Interviewer: The target is an Ig-like SoxY domain-containing protein from Hyphomicrobiales: MLRRMMLRGPMLAAVALAGAAQAAEGMVFGCMPLRAKGEQQIEAYIDGFVPGDYPPSKIESIRVLARFGADVYEFFPEHVKQIELSGGALRIHLLQPLSAGAVAEMRIEGNLAAKKGGEAPMQVWLRNERREARGDVRCTIE

The starting binder is a nanobody: QVQLQESGGGLVQPGGSLRLSCAASGTLSSIRFMGWYRQAPGKERELVASIRLGGSTNYAESVEGRFTISRDNVKNTLYLQMNSLKPEDTAMYYCRDIFGDSWGQGTQVTVSS

The predicted pose of the binder on its target:
């Protein structure tokens, strides 16, 4: 049984803004689980928008869905604390408040592919008060 | 919000094939991550296949090499081609926006000799 972490906030406004950008010029940043087998603690999907051309100078509208055992964590653009992108090196830091003052923290780190459409492995790390877990994703910009 | 409806389930013998369809009421290309989930009796729902708007796919280990997810943005339809079916593939199958909030009714797949 999957348990969703229910702190969704005012996501309708954020989703509407991301949806409105669908007509704008740009690219889609997307990540999927890298491994389908073995012991991977986190299964994560990451979505984002890249304005302009490759190589990207920024990534916006980051949204994450991550499974950690029976728990499901959703991160929305308002949970992004920092995005660092320099020389193809990407680091994303997300913090989501949960009930009772707890937080969920996620980091995504790796290097973007040299060419548009290329796949790049990245490491993901998820922590809350009681657990932490790691996983791998494969990311593309297209 | 795009509404999705599953079809194409049925009764099939082991080793057989089925193709599931997921018809969208709106523009499928507005959904960046789509997936097929399944739920067998007494078990939790599990994601068995996913596809990104750009065409990248991911499969659960138990179905890799046997199932193929695809999307047709012109027909607004997501597909799951299931080959070499086994009794353990018996489940209710659901298509879904991976980032979505709700589940449809699903389509039953039963693999039995």
């Amino acid at each position: 049984m999957l348990r969703r972490m229910m702190l969704r906030g005012p996501m309708l406004a954020a989703v509407a803004l991301a949806g409105a950008a669908q007509a704008a010029e740009g690219m889609v940043f997307g990540c999927m689980p890298l491994r389908a087998k073995g012991e991977q603690q986190i299964e994560a999907y990451i979505d984002g928008f890249v304005p302009g051309d490759y190589p990207p100078s920024k990534i916006e509208s980051i949204r994450v869905l991550a499974r950690f055992g029976a728990d499901v964590y959703e991160f929305f653009p308002e949970h992004v604390k920092q995005i660092e992108l320099s020389g193809g090196a990407l680091r994303i830091h997300l913090l989501q408040p949960l009930s009772a003052g707890a937080v969920a923290e996620m980091r995504i780190e790796g290097n973007l592919a040299a060419k548009k459409g290329g796949e790049a492995p990245m490491q993901v790390w998820l922590r809350n008060e009681r657990r932490e877990a790691r996983g791998d994703v494969r990311c593309t910009i297209e | 919000q795009v509404q999705l409806q599953e079809s194409g389930g049925g009764l099939v013998q082991p080793g057989g094939s089925l193709r599931l369809s997921c018809a969208a009421s709106g523009t499928l290309s507005s959904i960046r991550f789509m997936g097929w989930y399944r739920q067998a009796p007494g078990k939790e729902r599990e994601l068995v296949a996913s596809i990104r708007l750009g065409g990248s796919t991911n499969y659960a280990e138990s179905v890799e090499g046997r199932f193929t997810i695809s999307r047709d943005n012109v027909k607004n339809t997501l597909y799951l081609q299931m080959n070499s079916l086994k009794p353990e593939d018996t489940a209710m199958y659901y298509c879904r926006d991976i980032f979505g909030d709700s589940w449809g009714q699903g389509t039953q797949v039963t693999v039995s000799s």

Where do they meet?

Designer: Mostly on the target's strands, at V28 to P33, Y45 to D47, R63 to L65, and R138 with T140 to E142, alongside loop residue R35. Numbering is sequential along each chain, with no antibody scheme. Every structure and outcome here is computed, not measured.

Interviewer: Each variant is compared with the parent, the best design so far. What does G to K at position 100 do?

Designer: It is predicted to bind worse. Neither residue keeps a steady hold on the target from this CDR3 position, so contacts don't explain it. The loop may need glycine's flexibility.

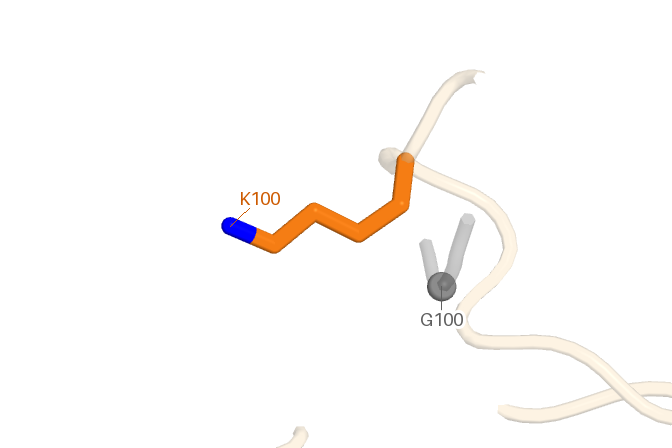
G to K at position 100, with no target residue close enough to draw; close-ups show old side chains in gray, new ones in orange and target residues in blue. These views use one predicted model apiece and draw its polar contacts as dashes; a bond that most other predictions lack is treated as absent in the text.

Interviewer: And S to R at position 30, in CDR1?

Designer: This variant is superior by the score and becomes the parent. Neither side chain touches the target consistently. Elsewhere, the binder's F99 gains packing on target I46, while its R52 loses a hydrogen bond to the target's V28 backbone. The cause of the gain is unclear.

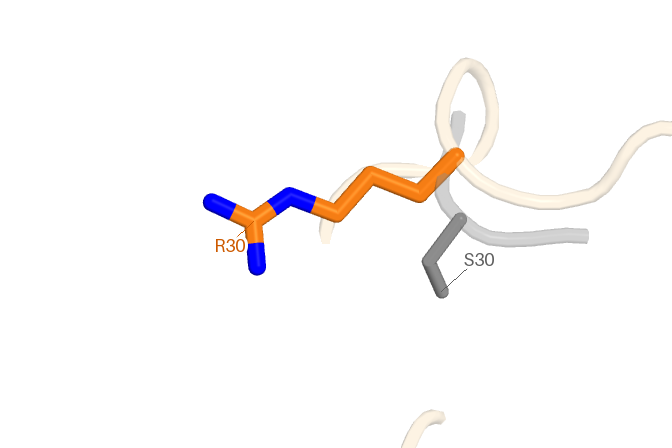
S to R at position 30, with no target residue near enough to show.

Interviewer: What about T to Q at position 57?

Designer: The variant is inferior by the score. Both residues make a backbone hydrogen bond from CDR2 to target R138, so the contacts offer no explanation. Branched threonine might simply suit an extended backbone better.

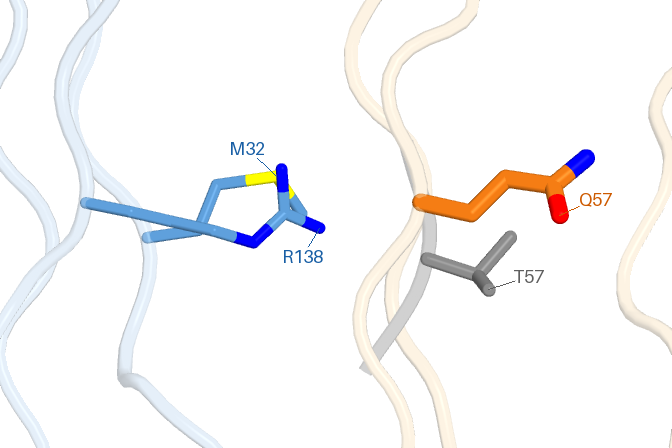
T to Q at position 57, with target M32 and R138.

Interviewer: How does F to I at position 33 fare?

Designer: It is predicted to bind far worse, and the nanobody can't be placed reliably. In the parent, this CDR1 ring lies against target G30 to M32 and Y45 to D47. Isoleucine is also hydrophobic, but probably lacks the breadth to cover both strands.

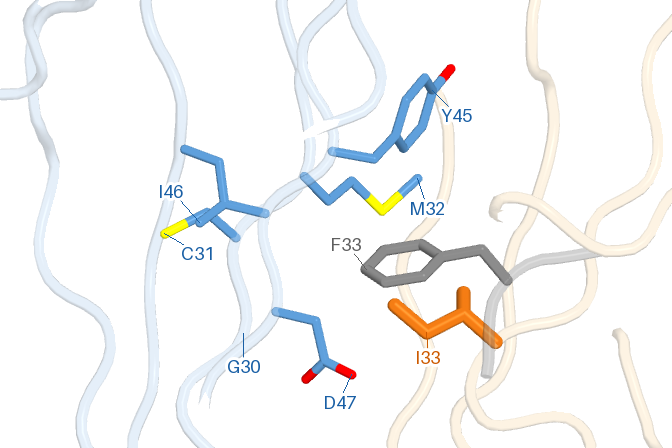
F to I at position 33, with target G30 to M32 and Y45 to D47.

Interviewer: Take S to I at position 50, in CDR2.

Designer: By the score, that is far inferior. Serine both packs against target Y45 and hydrogen-bonds to it, whereas isoleucine only packs. The binder's F33 also loses touch with target G30 and M32. I infer that this spot needs something small and polar, and that extra bulk disturbs its neighbours.

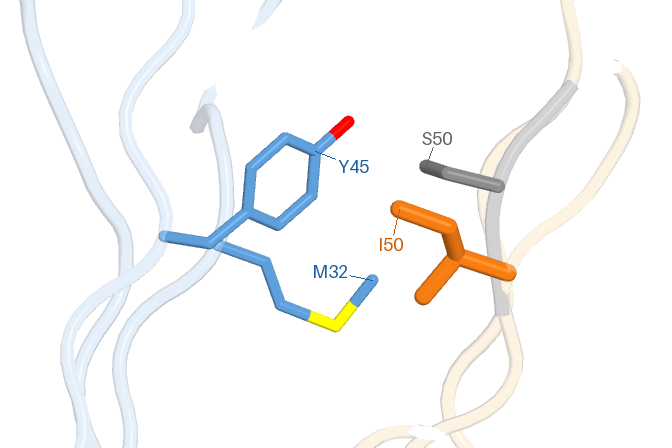
S to I at position 50, with target M32 and Y45.

Interviewer: What happens with F to P at position 99?

Designer: Predicted binding is far worse, with no trustworthy arrangement of the complex. The parent's F99, in CDR3, rests on target Y45 to D47 and R63 to L65, and its backbone hydrogen-bonds to R63. Proline removes the aromatic ring and constrains the backbone, and either could be costly.

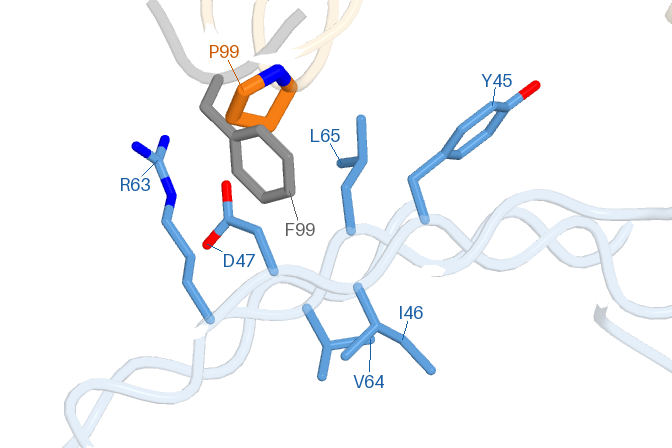
F to P at position 99, with target Y45 to D47 and R63 to L65.

Interviewer: And next door, I to S at position 98?

Designer: This swap is far inferior by the score, and the binder's placement becomes uncertain. Isoleucine packs against target Y45. Small, polar serine presumably can't supply the hydrophobic surface that the ring leans on.

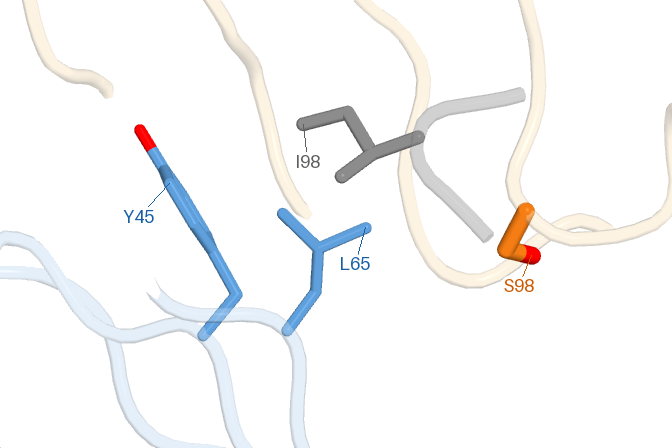
I to S at position 98, laid onto the parent's pose, with target Y45 and L65.

Interviewer: Back in CDR2, what about N to V at position 58?

Designer: It is predicted to bind about as well, so the parent stays. Asparagine touches target P33 and hydrogen-bonds to Y45. Valine gives up that bond but packs on M32, P33 and A36. Other contacts shift too: the binder's L47 moves from target Y45 to E43, and its Y37 gains a hydrogen bond to E43. The gains and losses seem to cancel.

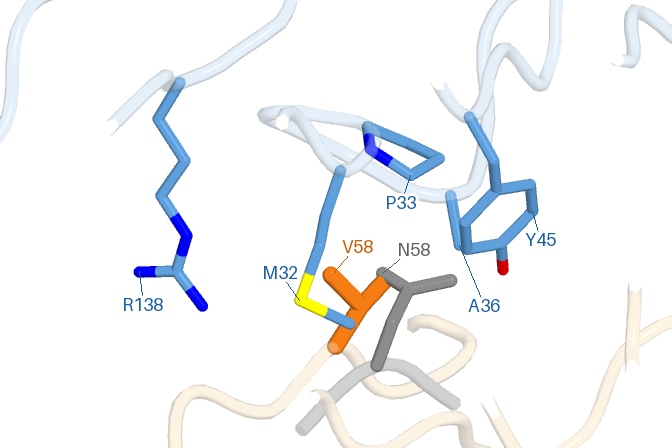
N to V at position 58, with target M32, P33, A36, Y45 and R138.

Interviewer: And N to D at position 58?

Designer: That variant is predicted to bind better and is the new parent. Aspartate keeps the contact with target P33 and the hydrogen bond to Y45, and adds packing and a salt bridge with R35. It has nearly the same shape as asparagine, so the negative charge is the likely benefit.

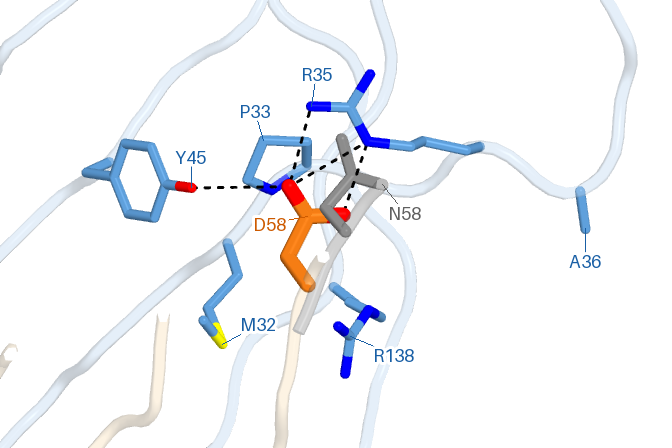
N to D at position 58, with target M32, P33, R35, A36, Y45 and R138.

Interviewer: What comes of D to T at position 101?

Designer: The score makes it inferior. Neither residue has a lasting target contact from this CDR3 position. However, the binder's F33 loses target G30, C31 and I46, while its D58 picks up M32. That suggests an indirect effect on how the nanobody sits.

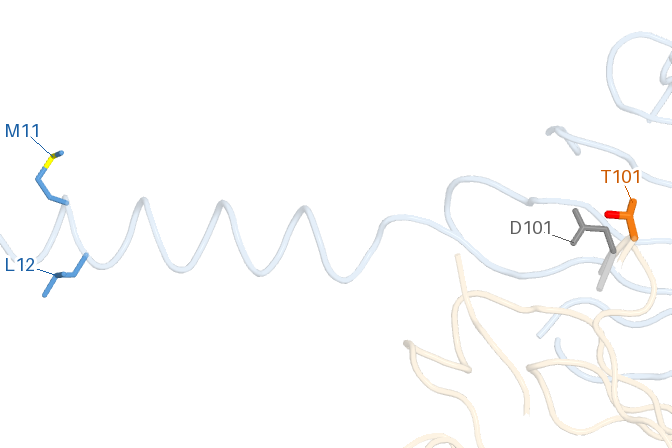
D to T at position 101, with target M11 and L12.

Interviewer: Suppose we go from R to H at position 30.

Designer: Predicted binding is about the same, and the parent is kept. Arginine only grazes target A16 and G19, and histidine makes no regular contact, so there seems little to lose.

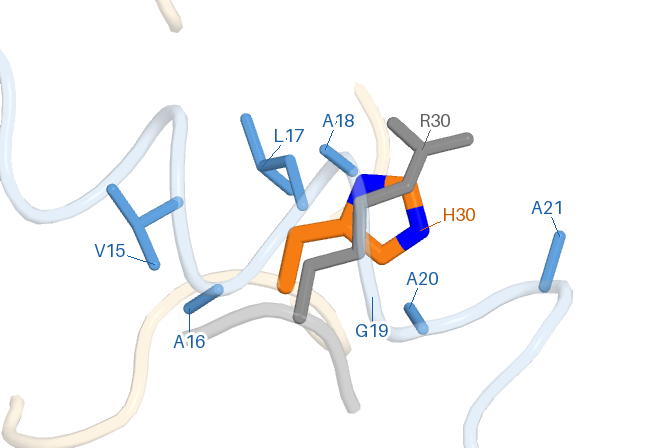
R to H at position 30, with target V15 to A21.

Interviewer: And R to V at position 30?

Designer: The two are roughly level by the score, and arginine stays. Valine also lacks a steady partner on the target. Since it matches arginine, positive charge probably doesn't account for the earlier gain over serine.

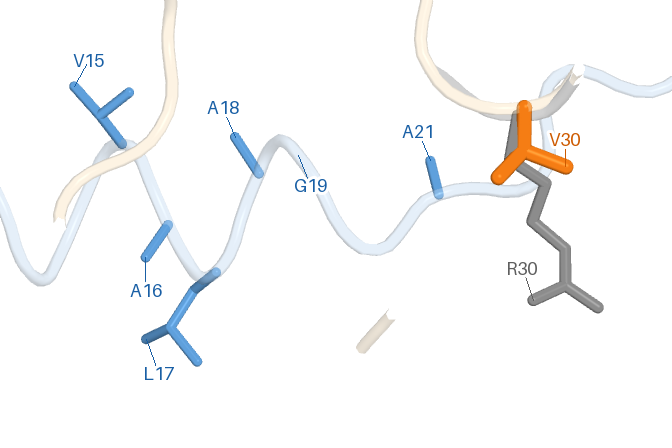
R to V at position 30, with target V15 to G19 and A21.

Interviewer: How about F to L at position 99?

Designer: It is predicted to bind far worse, and no dependable pose emerges. The parent's ring spans target Y45, D47 and R63 to L65. Leucine is hydrophobic and has an ordinary backbone, so this result, together with proline's, points to the ring's size and flatness as what matters.

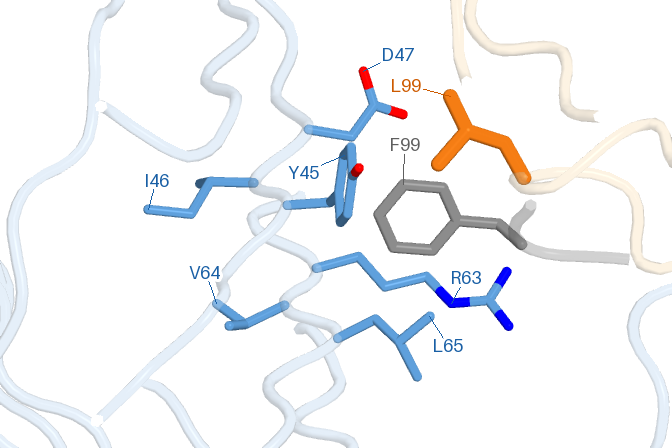
F to L at position 99, laid onto the parent's pose, with target Y45 to D47 and R63 to L65.

Interviewer: What does R to K at position 32 do, in CDR1?

Designer: The variant is far inferior by the score. Yet lysine, like arginine, packs on target V28 and D47 and forms a salt bridge with D47. The contacts don't account for the drop, though they show that keeping the charge isn't enough.

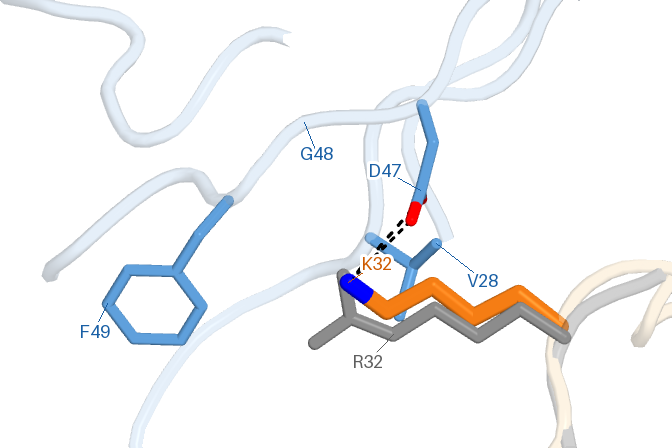
R to K at position 32, with target V28 and D47 to F49.

Interviewer: And I to T at position 98?

Designer: Far worse binding is predicted, with the pose left in doubt. Threonine keeps isoleucine's branching but is shorter and polar. As with serine, the likely problem is too little hydrophobic surface against target Y45.

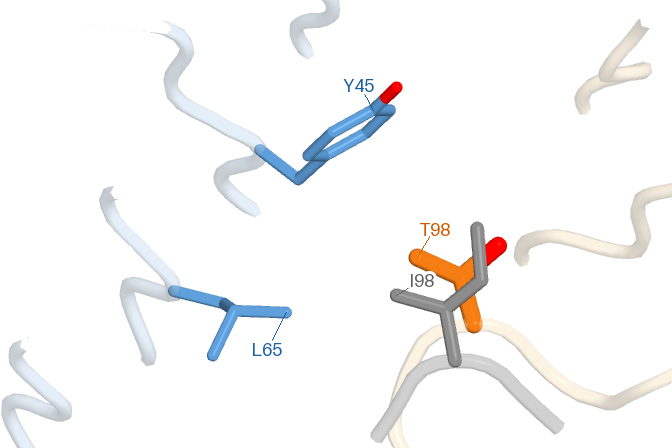
I to T at position 98, with target Y45 and L65.

Interviewer: What about Y to L at position 59, in CDR2?

Designer: The score is essentially unchanged, so tyrosine remains. It just brushes target R35, while leucine makes a backbone hydrogen bond to that residue. Such a bond needs no particular side chain, and the ring appears to contribute little.

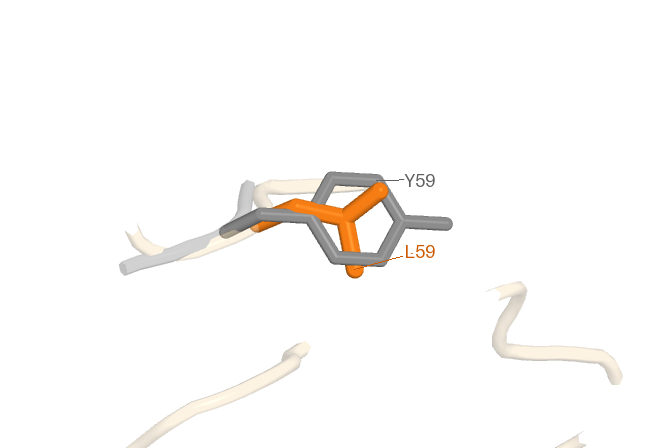
Y to L at position 59, with no target residue within drawing range.

Interviewer: And R to N at position 32?

Designer: This swap is predicted to bind better and is carried forward. Asparagine still packs on target V28, trades the salt bridge with D47 for a hydrogen bond, and adds another to the F29 backbone. Meanwhile, the binder's F33 loses target I46 and D47. Given lysine's result, well-placed hydrogen bonds may count for more here than charge.

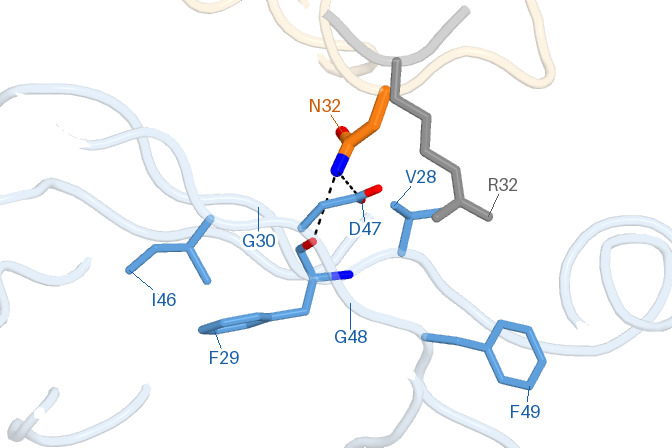
R to N at position 32, with target V28 to G30 and I46 to F49.

Interviewer: Which design comes out best overall?

Designer: The one combining S to R at position 30, N to D at position 58 and R to N at position 32. It is predicted to bind far better than the start, with a confidently modelled interface. In that model, the binder's D58 still packs on target R35 but makes its salt bridge with R138.

Its sequence is: QVQLQESGGGLVQPGGSLRLSCAASGTLSRINFMGWYRQAPGKERELVASIRLGGSTDYAESVEGRFTISRDNVKNTLYLQMNSLKPEDTAMYYCRDIFGDSWGQGTQVTVSS

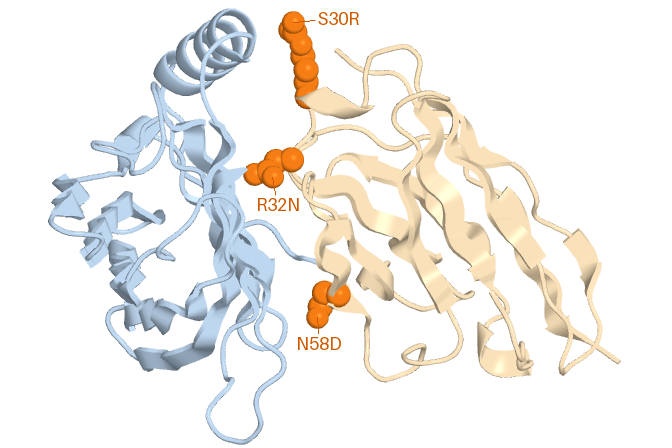
The whole final complex, with the target in pale blue, the binder in pale orange and side chains that differ from the start as orange spheres.

Interviewer: So what does this target want from a binder?

Designer: The predictions favor close packing around target Y45, with phenylalanine at binder positions 33 and 99, hydrophobic isoleucine at 98, and small, hydrogen-bonding serine at 50. Around that core, they favor asparagine at 32, facing target F29 and D47, and aspartate at 58, near target R35 and R138. The binder's L47 and R52 also contact the target, but no swap tests them.

Position 59 tolerates leucine, and arginine, histidine and valine do about equally well at 30. The models argue against replacing either phenylalanine with a smaller aliphatic residue, making 98 small and polar, adding hydrophobic bulk at 50, or putting lysine at 32. They also favor keeping the binder's T57, G100 and D101, even though those side chains have no steady partner on the target.